# Side-chain changes in a minibinder against a Thermoplasmata oxidoreductase domain

## The starting design and its pose

The starting design is a 71-residue minibinder directed at an oxidoreductase molybdopterin-binding domain-containing protein from Thermoplasmata. Structures and binding outcomes alike are computed, not measured, and reflect how a predictive model judges each variant's interface.

Target sequence: MNKKEAIVSAVAFFLLATGITSNAYLHLRHIEKGDYISIGNEKVYIDDIFETCGIMTFEVNEKGVMKNYTGALLSDIINMSHIENPQEHKYVIIASDGYQKTVEWKDMMNGIITEEKRIIFPNLPRAFWIRDVIKIEVM

Starting binder sequence: QPEELSNAQLDAIYDYLLANGVDLLDESEYREWARQLRRLGLPAALYPDAFHYVRDRRRDEIEAAAAAAAQ

Structure prediction before any mutation:
């Protein structure tokens, strides 16, 4: 093995080892804490949401096809998050790509989050139905 | 009151962008679909809502077609 091949091999091995270590760390973090969304200053785990919150199914007409959306009530999720006077706040729903919409308490009372972290508001336009939700900020 | 796009308007935008050959799943196409939305006369403040909806709808349709093919 010449000097150039040895250097390339060492660089490749280091990049591989760094990648394996990073993946192992992220995997262990995920297992210990589980999937969650952030609400205000609190992490709210998806498993806890679906164990403790009311579950609702909305039937929606999507261009002539009836589709069911099942998830946990957003009002219950806010209530489990220890937010004082939830009816007096606005809520900013934030997706992983930075897309966001601001809604009021009355909207939260009529919305759900699915196990896949999609929020459904049957009484709001579809632009409010956000996928990959990571955070709800309280204003 | 803040202006919001109705479901009918969102679906019309979807159909327009698709008809003009915009790849609704390729985020590098953001400049192209913004150009098309300008041609429609859509206010720039509404571009994020339009983009979010059309991408999600296209994603949903592809997922549904894949599920149907697996049946």
């Amino acid at each position: 093995m010449n000097k150039k091949e040895a250097i390339v091999s060492a660089v490749a091995f280091f990049l591989l080892a760094t990648g394996i270590t990073s993946n192992a760390y992220l995997h262990l973090r995920h297992i210990e804490k589980g999937d969650y969304i952030s609400i205000g200053n609190e992490k709210v785990y998806i498993d806890d949401i679906f164990e403790t919150c009311g579950i609702m199914t909305f039937e929606v007409n999507e261009k002539g096809v009836m589709k069911n959306y099942t998830g946990a009530l957003l009002s219950d999720i806010i209530n489990m998050s220890h937010i004082e006077n939830p009816q007096e706040h606005k809520y900013v729903i934030i997706a992983s790509d930075g897309y966001q919409k601001t809604v009021e308490w009355k909207d939260m009372m009529n919305g759900i989050i699915t196990e896949e972290k999609r929020i459904i508001f049957p009484n709001l336009p579809r632009a409010f139905w956000i996928r990959d939700v990571i955070k709800i900020e309280v204003m | 009151q803040p202006e919001e796009l109705s479901n009918a308007q969102l679906d019309a935008i979807y159909d327009y962008l698709l008809a003009n050959g915009v790849d609704l799943l390729d985020e590098s196409e953001y400049r192209e679909w913004a150009r098309q939305l300008r041609r429609l006369g859509l206010p720039a403040a509404l571009y994020p809502d339009a983009f979010h909806y059309v991408r999600d709808r296209r994603r949903d349709e592809i997922e549904a077609a894949a599920a149907a093919a697996a049946q």

The binder's third helix runs from target Tyr99 and Lys101, past Ala127 and Ile130, to a charged patch formed by Arg118, Arg131 and Asp132. Its first helix lies against target Arg126, and binder Glu4, in the preceding loop, reaches target Lys101 and Phe128.

Each mutant is made from and compared with the parent sequence, meaning the best design at that point. All changes are in the binder.

## Helix 3 at the charged patch

The mutant carrying R59Y and D60S is predicted to engage the target far less strongly than the parent sequence. In the parent, binder Arg59 forms a salt bridge with target Asp132 while lying against the like-charged Arg131, and binder Asp60 pairs with target Arg118 and Arg131. Neutral side chains cannot keep these ionic pairings. The mutant has no reliable pose, and the loss cannot be divided between the changes. It is set aside.

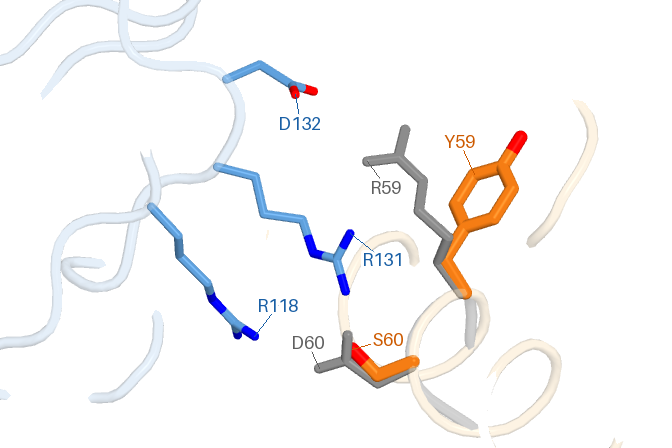
R59Y and D60S, overlaid on the parent's pose near target Arg118, Arg131 and Asp132, with old side chains in gray, new ones in orange and target residues in blue. Each close-up shows one of several predicted models, with close polar atoms joined by dashes; the text goes by what most predictions agree on, which may be fewer bonds.

Set against the parent sequence, D60G alone gives much weaker predicted binding, and it is dropped. The model cannot place this mutant with confidence. Glycine removes the carboxylate that meets target Arg118 and Arg131, and it also tends to destabilize helices, so either effect could contribute.

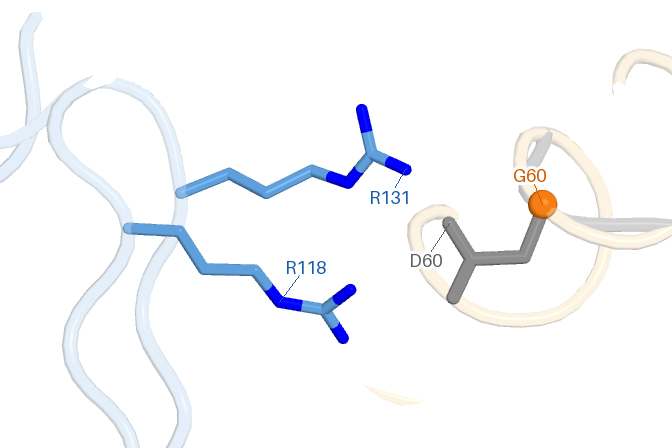
D60G, overlaid on the parent's pose beside target Arg118 and Arg131.

## Helix 1 against target Arg126

With L10W, the modelled interaction is severely undermined. Binder Leu10 rests against target Arg126, whose long aliphatic stem can offer a surface to a nonpolar neighbor. Tryptophan is also hydrophobic, but its broad, rigid ring may not fit the same space. No dependable pose is available to confirm this, and leucine stays.

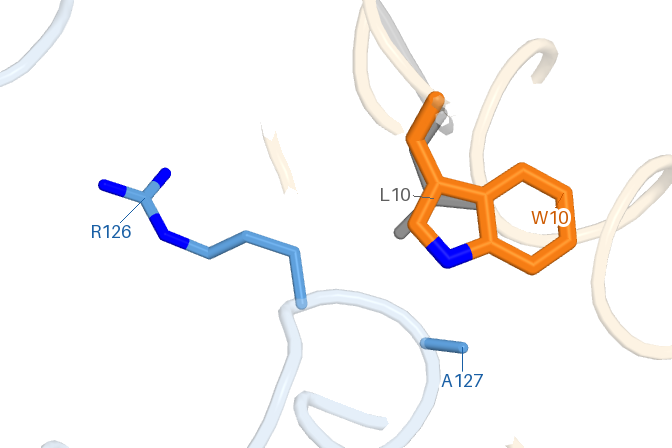
L10W, overlaid on the parent's pose next to target Arg126 and Ala127.

The binder bearing N7Q is expected to hold the target far less well than the parent sequence. Binder Asn7, in helix 1, hydrogen-bonds to the backbone of target Arg126. Glutamine keeps the amide but adds a methylene, and the mutant's placement becomes uncertain. Because a backbone partner has little freedom to adjust, the length of the side chain probably matters. Asparagine is retained.

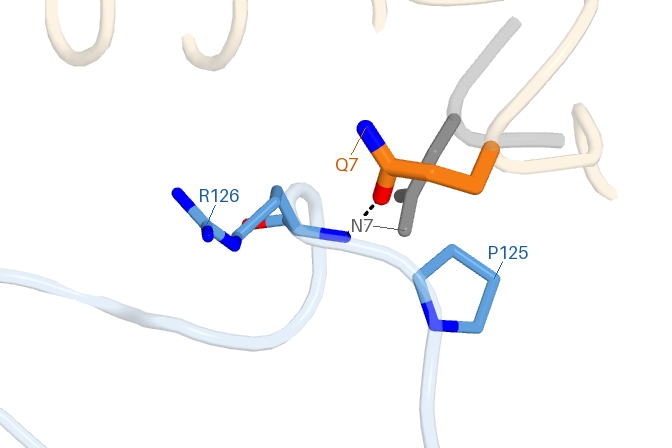
N7Q with target Pro125 and Arg126.

## Polar side chains along helix 3

Under D60Y, predicted binding is much worse, and the change is discarded. Tyrosine offers a ring and a hydroxyl to target Arg118 and Arg131, but no negative charge, and no convincing complex emerges. Since small and large replacements at binder position 60 fare similarly, the missing carboxylate is the simplest shared explanation.

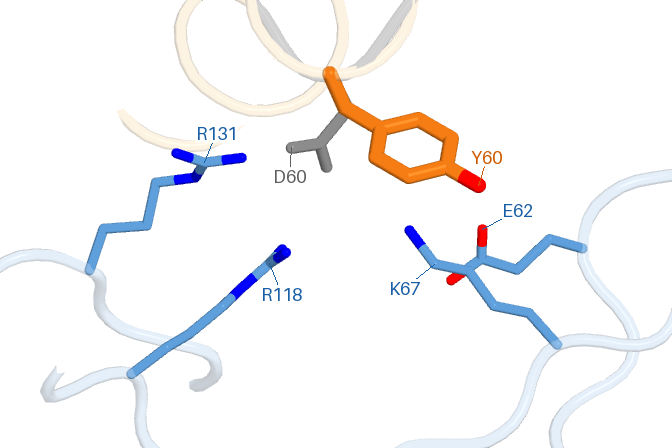
D60Y, overlaid on the parent's pose among target Glu62, Lys67, Arg118 and Arg131.

If the binder takes on D49S, its engagement is predicted to be greatly impaired. Binder Asp49, early in helix 3, hydrogen-bonds to target Tyr99, forms a salt bridge with Lys101 and sits against Ala127. Serine is shorter and neutral, so it presumably cannot serve the tyrosine and lysine together. The pose becomes unreliable, and aspartate is kept.

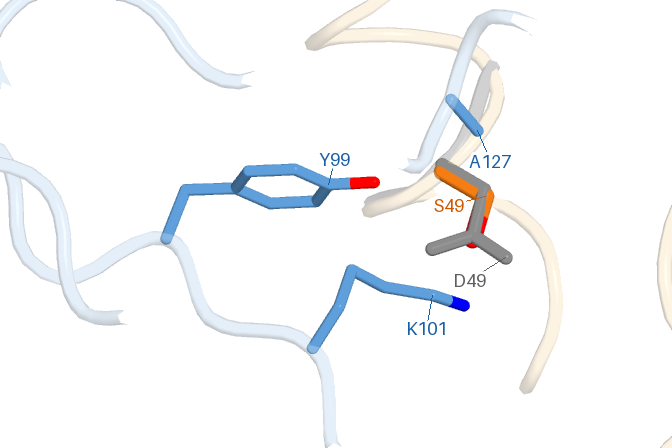
D49S, overlaid on the parent's pose with target Tyr99, Lys101 and Ala127.

## The binder's N-terminal segment

The mutant combining L5F and N7K engages the target far less strongly in the prediction and is not pursued. Binder Leu5, in the opening loop, only grazes target Pro125, whereas binder Asn7 bonds to the Arg126 backbone. The mutant has no trustworthy pose. Lysine, like glutamine, may be too long for that bond, and it brings positive charge toward an arginine, but the phenylalanine could also be responsible.

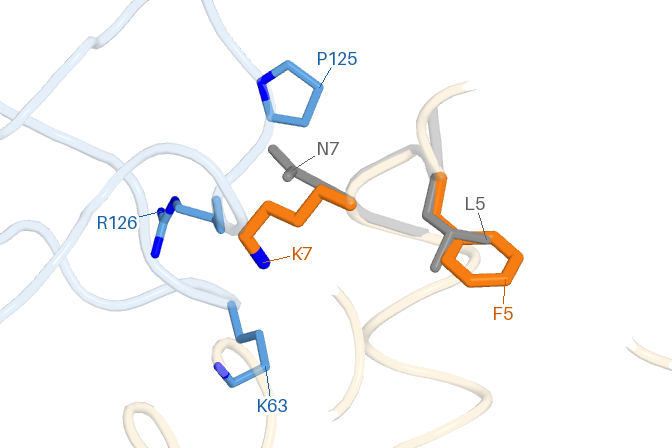
L5F and N7K, overlaid on the parent's pose near target Lys63, Pro125 and Arg126.

## The middle of helix 3

Set against the parent sequence, the R55K mutant is predicted to bind more tightly. Binder Lys55 keeps the salt bridge that arginine made with target Asp97, and the contact differences lie elsewhere. Binder Asn7 now also packs against target Arg126, binder Asp56 pairs with target Arg118, and binder Asp60 gains a bridge to target Arg126, while binder Pro48 leaves target Tyr99. The smaller cation may let the helix settle a little differently. This mutant becomes the parent sequence.

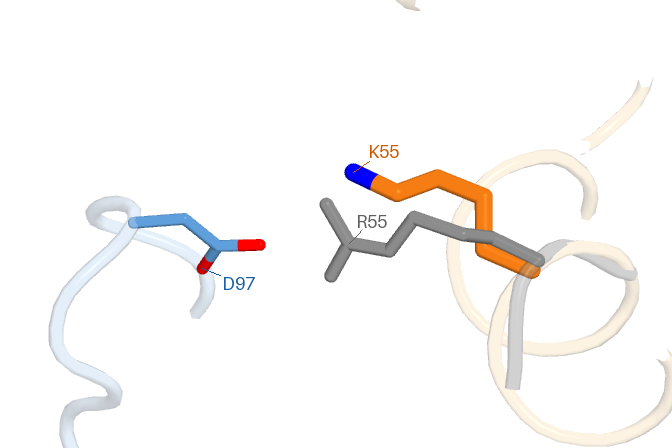
R55K with target Asp97.

H52Y sharply undermines the computed interaction and is not adopted. Binder His52 nestles against target Tyr99, Ala127 and Ile130 and hydrogen-bonds to the backbone of Trp129. Tyrosine remains aromatic, but it is longer and carries its polar group at the far tip, so it probably cannot combine the same packing with that bond. The model finds no assured placement for the mutant.

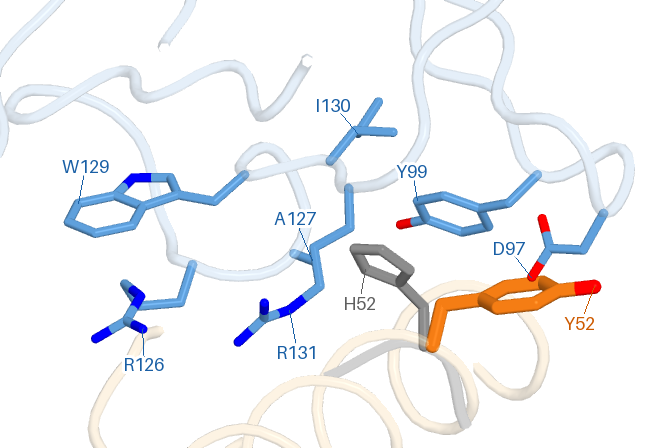
H52Y, overlaid on the parent's pose with target Tyr99, Ala127, Trp129 and Ile130.

The binder bearing D56F is predicted to adhere much more poorly than the parent sequence. Binder Asp56 forms salt bridges with target Arg118 and Arg131, whereas phenylalanine keeps only the packing against Arg131. The pose shifts: binder His52 loses target Ala127 and its bond to the Trp129 backbone, and binder Arg59 no longer packs on target Arg131. Exchanging charge for bulk here appears to unsettle the neighboring helical turns as well. Aspartate remains.

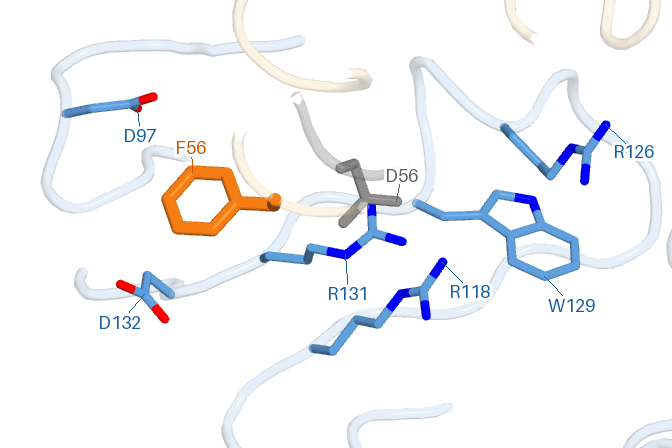
D56F with target Arg118, Trp129, Arg131 and Asp132.

Under H52Y together with D56S, modelled binding is far worse, and neither change is kept. The pair removes both the histidine that bonds to the target's Trp129 backbone and the carboxylate facing target Arg118 and Arg131. No credible pose results. Because H52Y causes a large loss alone, the effect of serine cannot be read from this mutant.

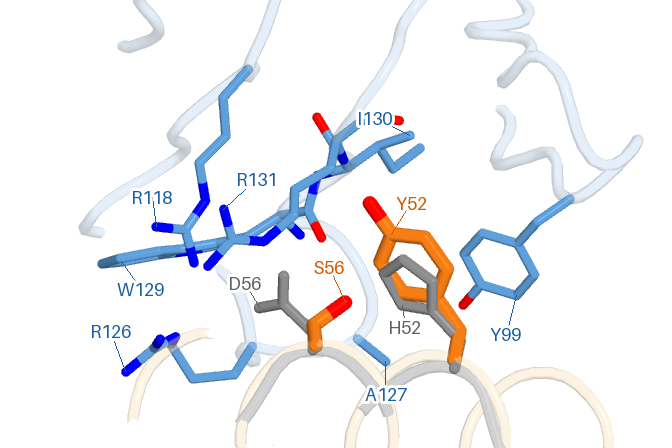
H52Y and D56S, overlaid on the parent's pose with target Tyr99, Arg118, Trp129 and Arg131.

## Helix 1 beside target Pro125 to Ala127

If the binder takes on L10Q, its engagement is expected to be heavily impaired. In the current parent, binder Leu10 packs against target Arg126 and Ala127. Glutamine lies against Pro125 and Arg126 and hydrogen-bonds to the backbones of Arg126 and Ala127, but binder Asn7 loses both its bond and its packing with target Arg126. The new hydrogen bonds thus seem to come at the expense of an existing arrangement. Taken with L10W, this suggests a need for a medium-sized nonpolar side chain, and leucine stays.

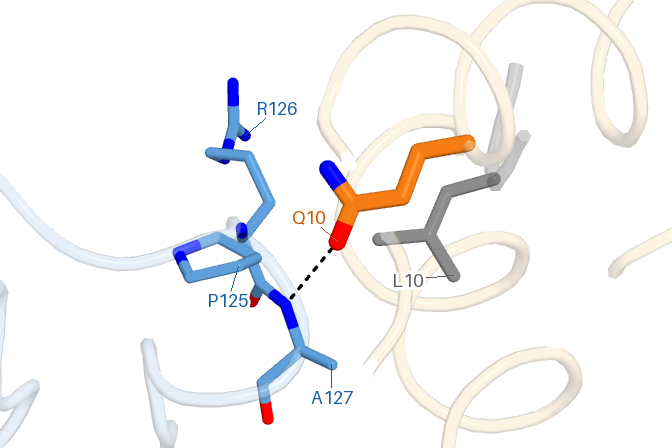
L10Q with target Pro125, Arg126 and Ala127.

## The aromatic positions of helix 3 and the binder's periphery

The mutant with Q36H and H52Y is predicted to engage the target far more weakly than the parent sequence, and it is set aside. Binder Gln36, in helix 2, has no persistent contact with the target, while binder His52 is central to the interface. The complex is again too uncertain to interpret. H52Y could account for the result, leaving the effect of Q36H unknown.

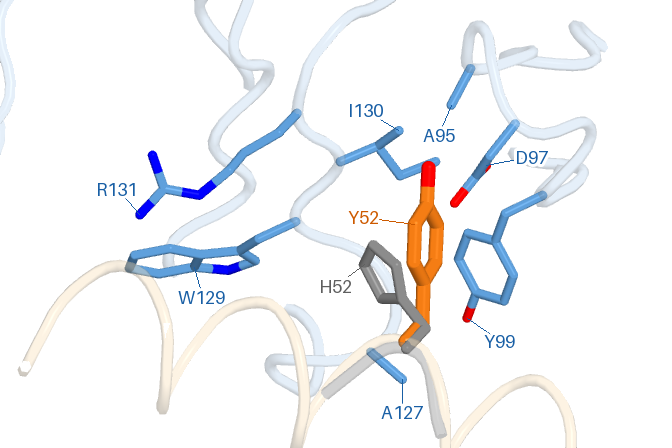
H52Y from the Q36H/H52Y mutant, overlaid on the parent's pose with target Tyr99, Ala127, Trp129 and Ile130.

Compared with the parent sequence, Y53R gives much weaker computed binding. Binder Tyr53 packs against target Arg126, a partner well suited to an aromatic ring. Arginine removes that ring and would put like charges side by side. This is a plausible cause, although the mutant lacks a well-defined pose. Tyrosine is retained.

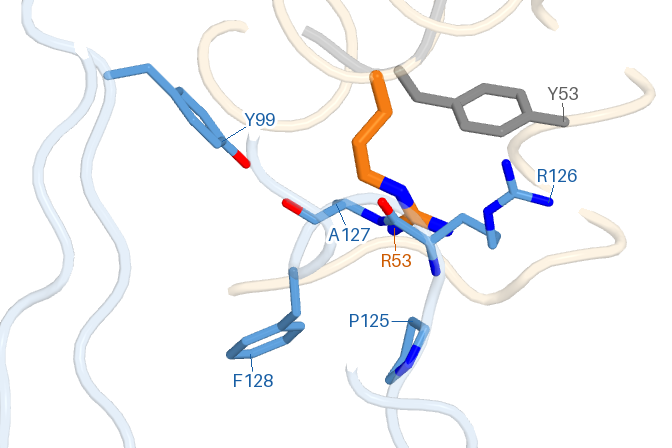
Y53R, overlaid on the parent's pose near target Pro125, Arg126, Ala127 and Phe128.

With E27P and H52Y, the predicted interaction is greatly undermined. Binder Glu27 lies in a loop near the like-charged target Asp97, and proline there makes no lasting contact. Binder Tyr52 still packs against target Tyr99 and Ile130, but it loses Ala127 and bonds to the backbone of Arg131 instead of Trp129.

Binder Arg57 gains packing on target Lys63, while the binder's Leu10, Arg59 and Asp60 lose contacts with the target's Ala127, Arg131 and Arg126, respectively. These differences fit the idea that tyrosine cannot sit as histidine does, though the proline's share is unresolved. Neither change is carried forward.

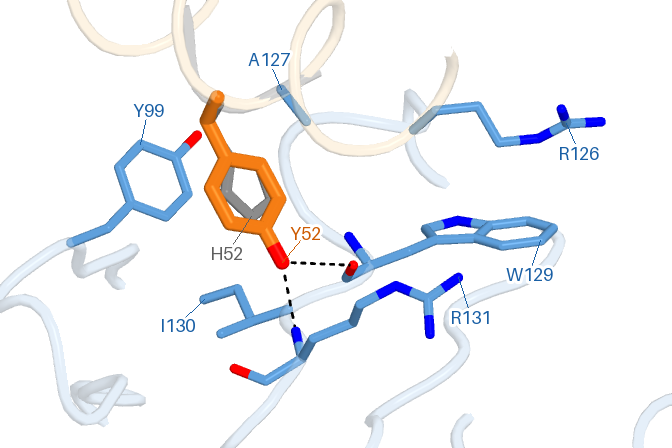
H52Y from the E27P/H52Y mutant, with target Tyr99, Trp129, Ile130 and Arg131.

The binder bearing E27A and W33K is predicted to hold the target better than the parent sequence. Alanine removes the negative charge near target Asp97 and makes no steady contact of its own. Binder position 33, in helix 2, has no regular target contact as either tryptophan or lysine. Relief of repulsion is a reasonable explanation, but neither change is tested alone, and the contacts do not reveal what Lys33 contributes. Both join R55K in the new parent sequence.

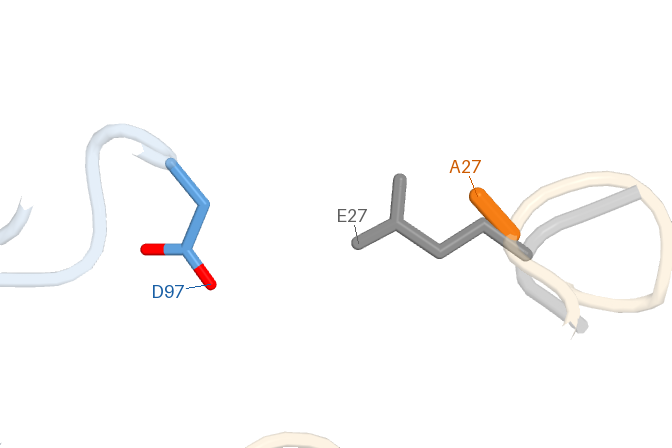
E27A from the E27A/W33K mutant, with target Asp97.

Under H52Y in this new background, predicted binding is again far worse. The binder adopts a different pose, in which Tyr52 has no stable contact with the target. Histidine's packing against target Tyr99, Ala127 and Ile130 and its bond to the Trp129 backbone are all lost, suggesting that it helps fix the binder's orientation. Histidine is kept.

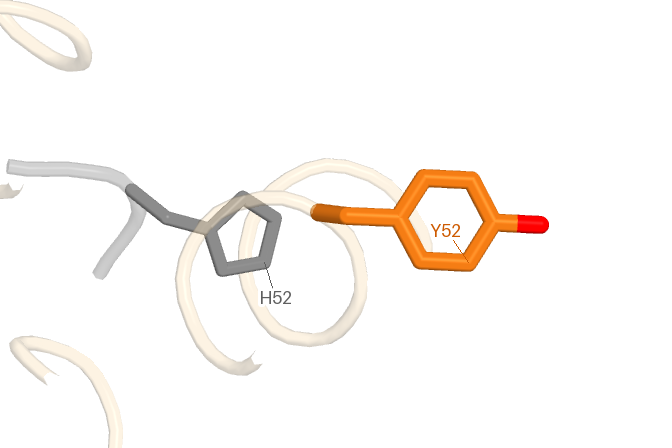
H52Y, with the parent binder overlaid on the mutant's pose and no target residue near enough to be drawn.

## The rim of the interface

If the binder takes on D11W, its engagement is predicted to be severely impaired. Binder Asp11, in helix 1, only brushes target Lys63, and the mutant yields no reliable pose. So slight a contact does not explain so large a loss, although added bulk or the removal of a negative charge near the lysine might contribute. The change is dropped.

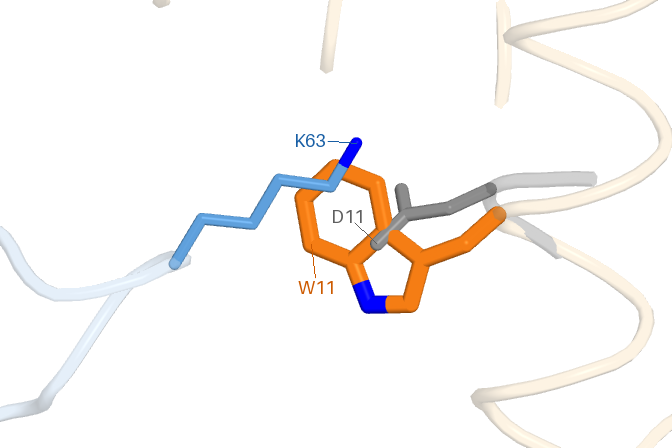
D11W with target Lys63.

The mutant carrying Y47F and H52Y engages the target far less strongly than the parent sequence in the model. Binder position 47, in helix 3, makes no sustained target contact with or without its hydroxyl. As with H52Y alone in this parent, the binder takes up another pose and Tyr52 has no consistent partner. Y47F does not compensate, and both changes are discarded.

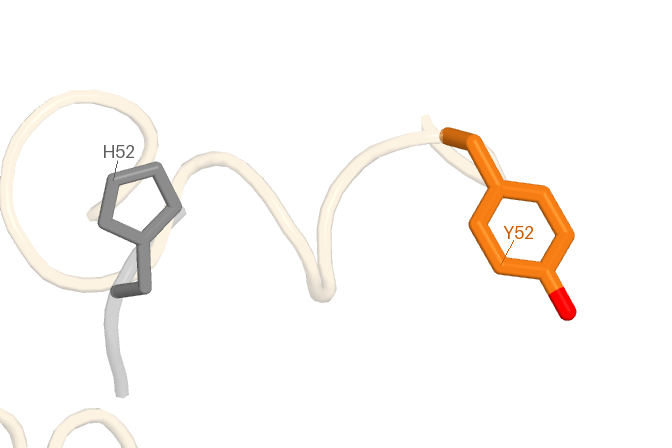
H52Y from the Y47F/H52Y mutant, with the parent binder overlaid on the mutant's pose and no target residue close enough to show.

## The resulting complex

The best design carries E27A, W33K and R55K. It is predicted to bind far better than the starting design, and its interface is modelled with confidence.

Final binder sequence: QPEELSNAQLDAIYDYLLANGVDLLDASEYREKARQLRRLGLPAALYPDAFHYVKDRRRDEIEAAAAAAAQ

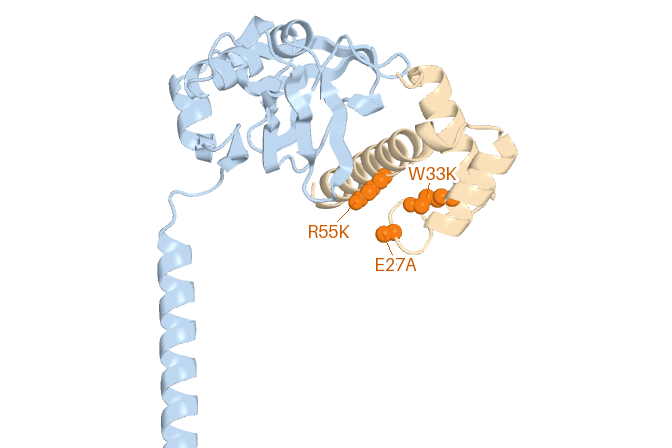
The whole final complex, with the target in pale blue, the binder in pale orange and the side chains from E27A, W33K and R55K as orange spheres.

## What the target wants from a binder

The predictions favor a helix with histidine at binder position 52, packed against target Tyr99, Ala127 and Ile130 and bonded to the Trp129 backbone. They favor carboxylates on either side, with binder Asp49 meeting target Tyr99 and Lys101, and binder Asp56 and Asp60 meeting target Arg118 and Arg131. Binder Glu63 also pairs with target Arg131, and binder Arg59 with target Asp132, though neither is tested in isolation.

Around target Arg126, the preferred binder residues are a short amide at position 7, a medium-sized aliphatic side chain at 10 and an aromatic ring at 53. Near target Asp97, the predictions favor lysine over arginine at binder position 55 and, more tentatively, no negative charge at 27.

The changes to avoid, according to the model, are neutralizing the binder's aspartates at 49, 56 and 60, lengthening Asn7, making position 10 polar, placing tryptophan at 10 or 11, and introducing tyrosine at 52 or arginine at 53. Even a chemically similar replacement can be costly where a side chain must reach the target's backbone.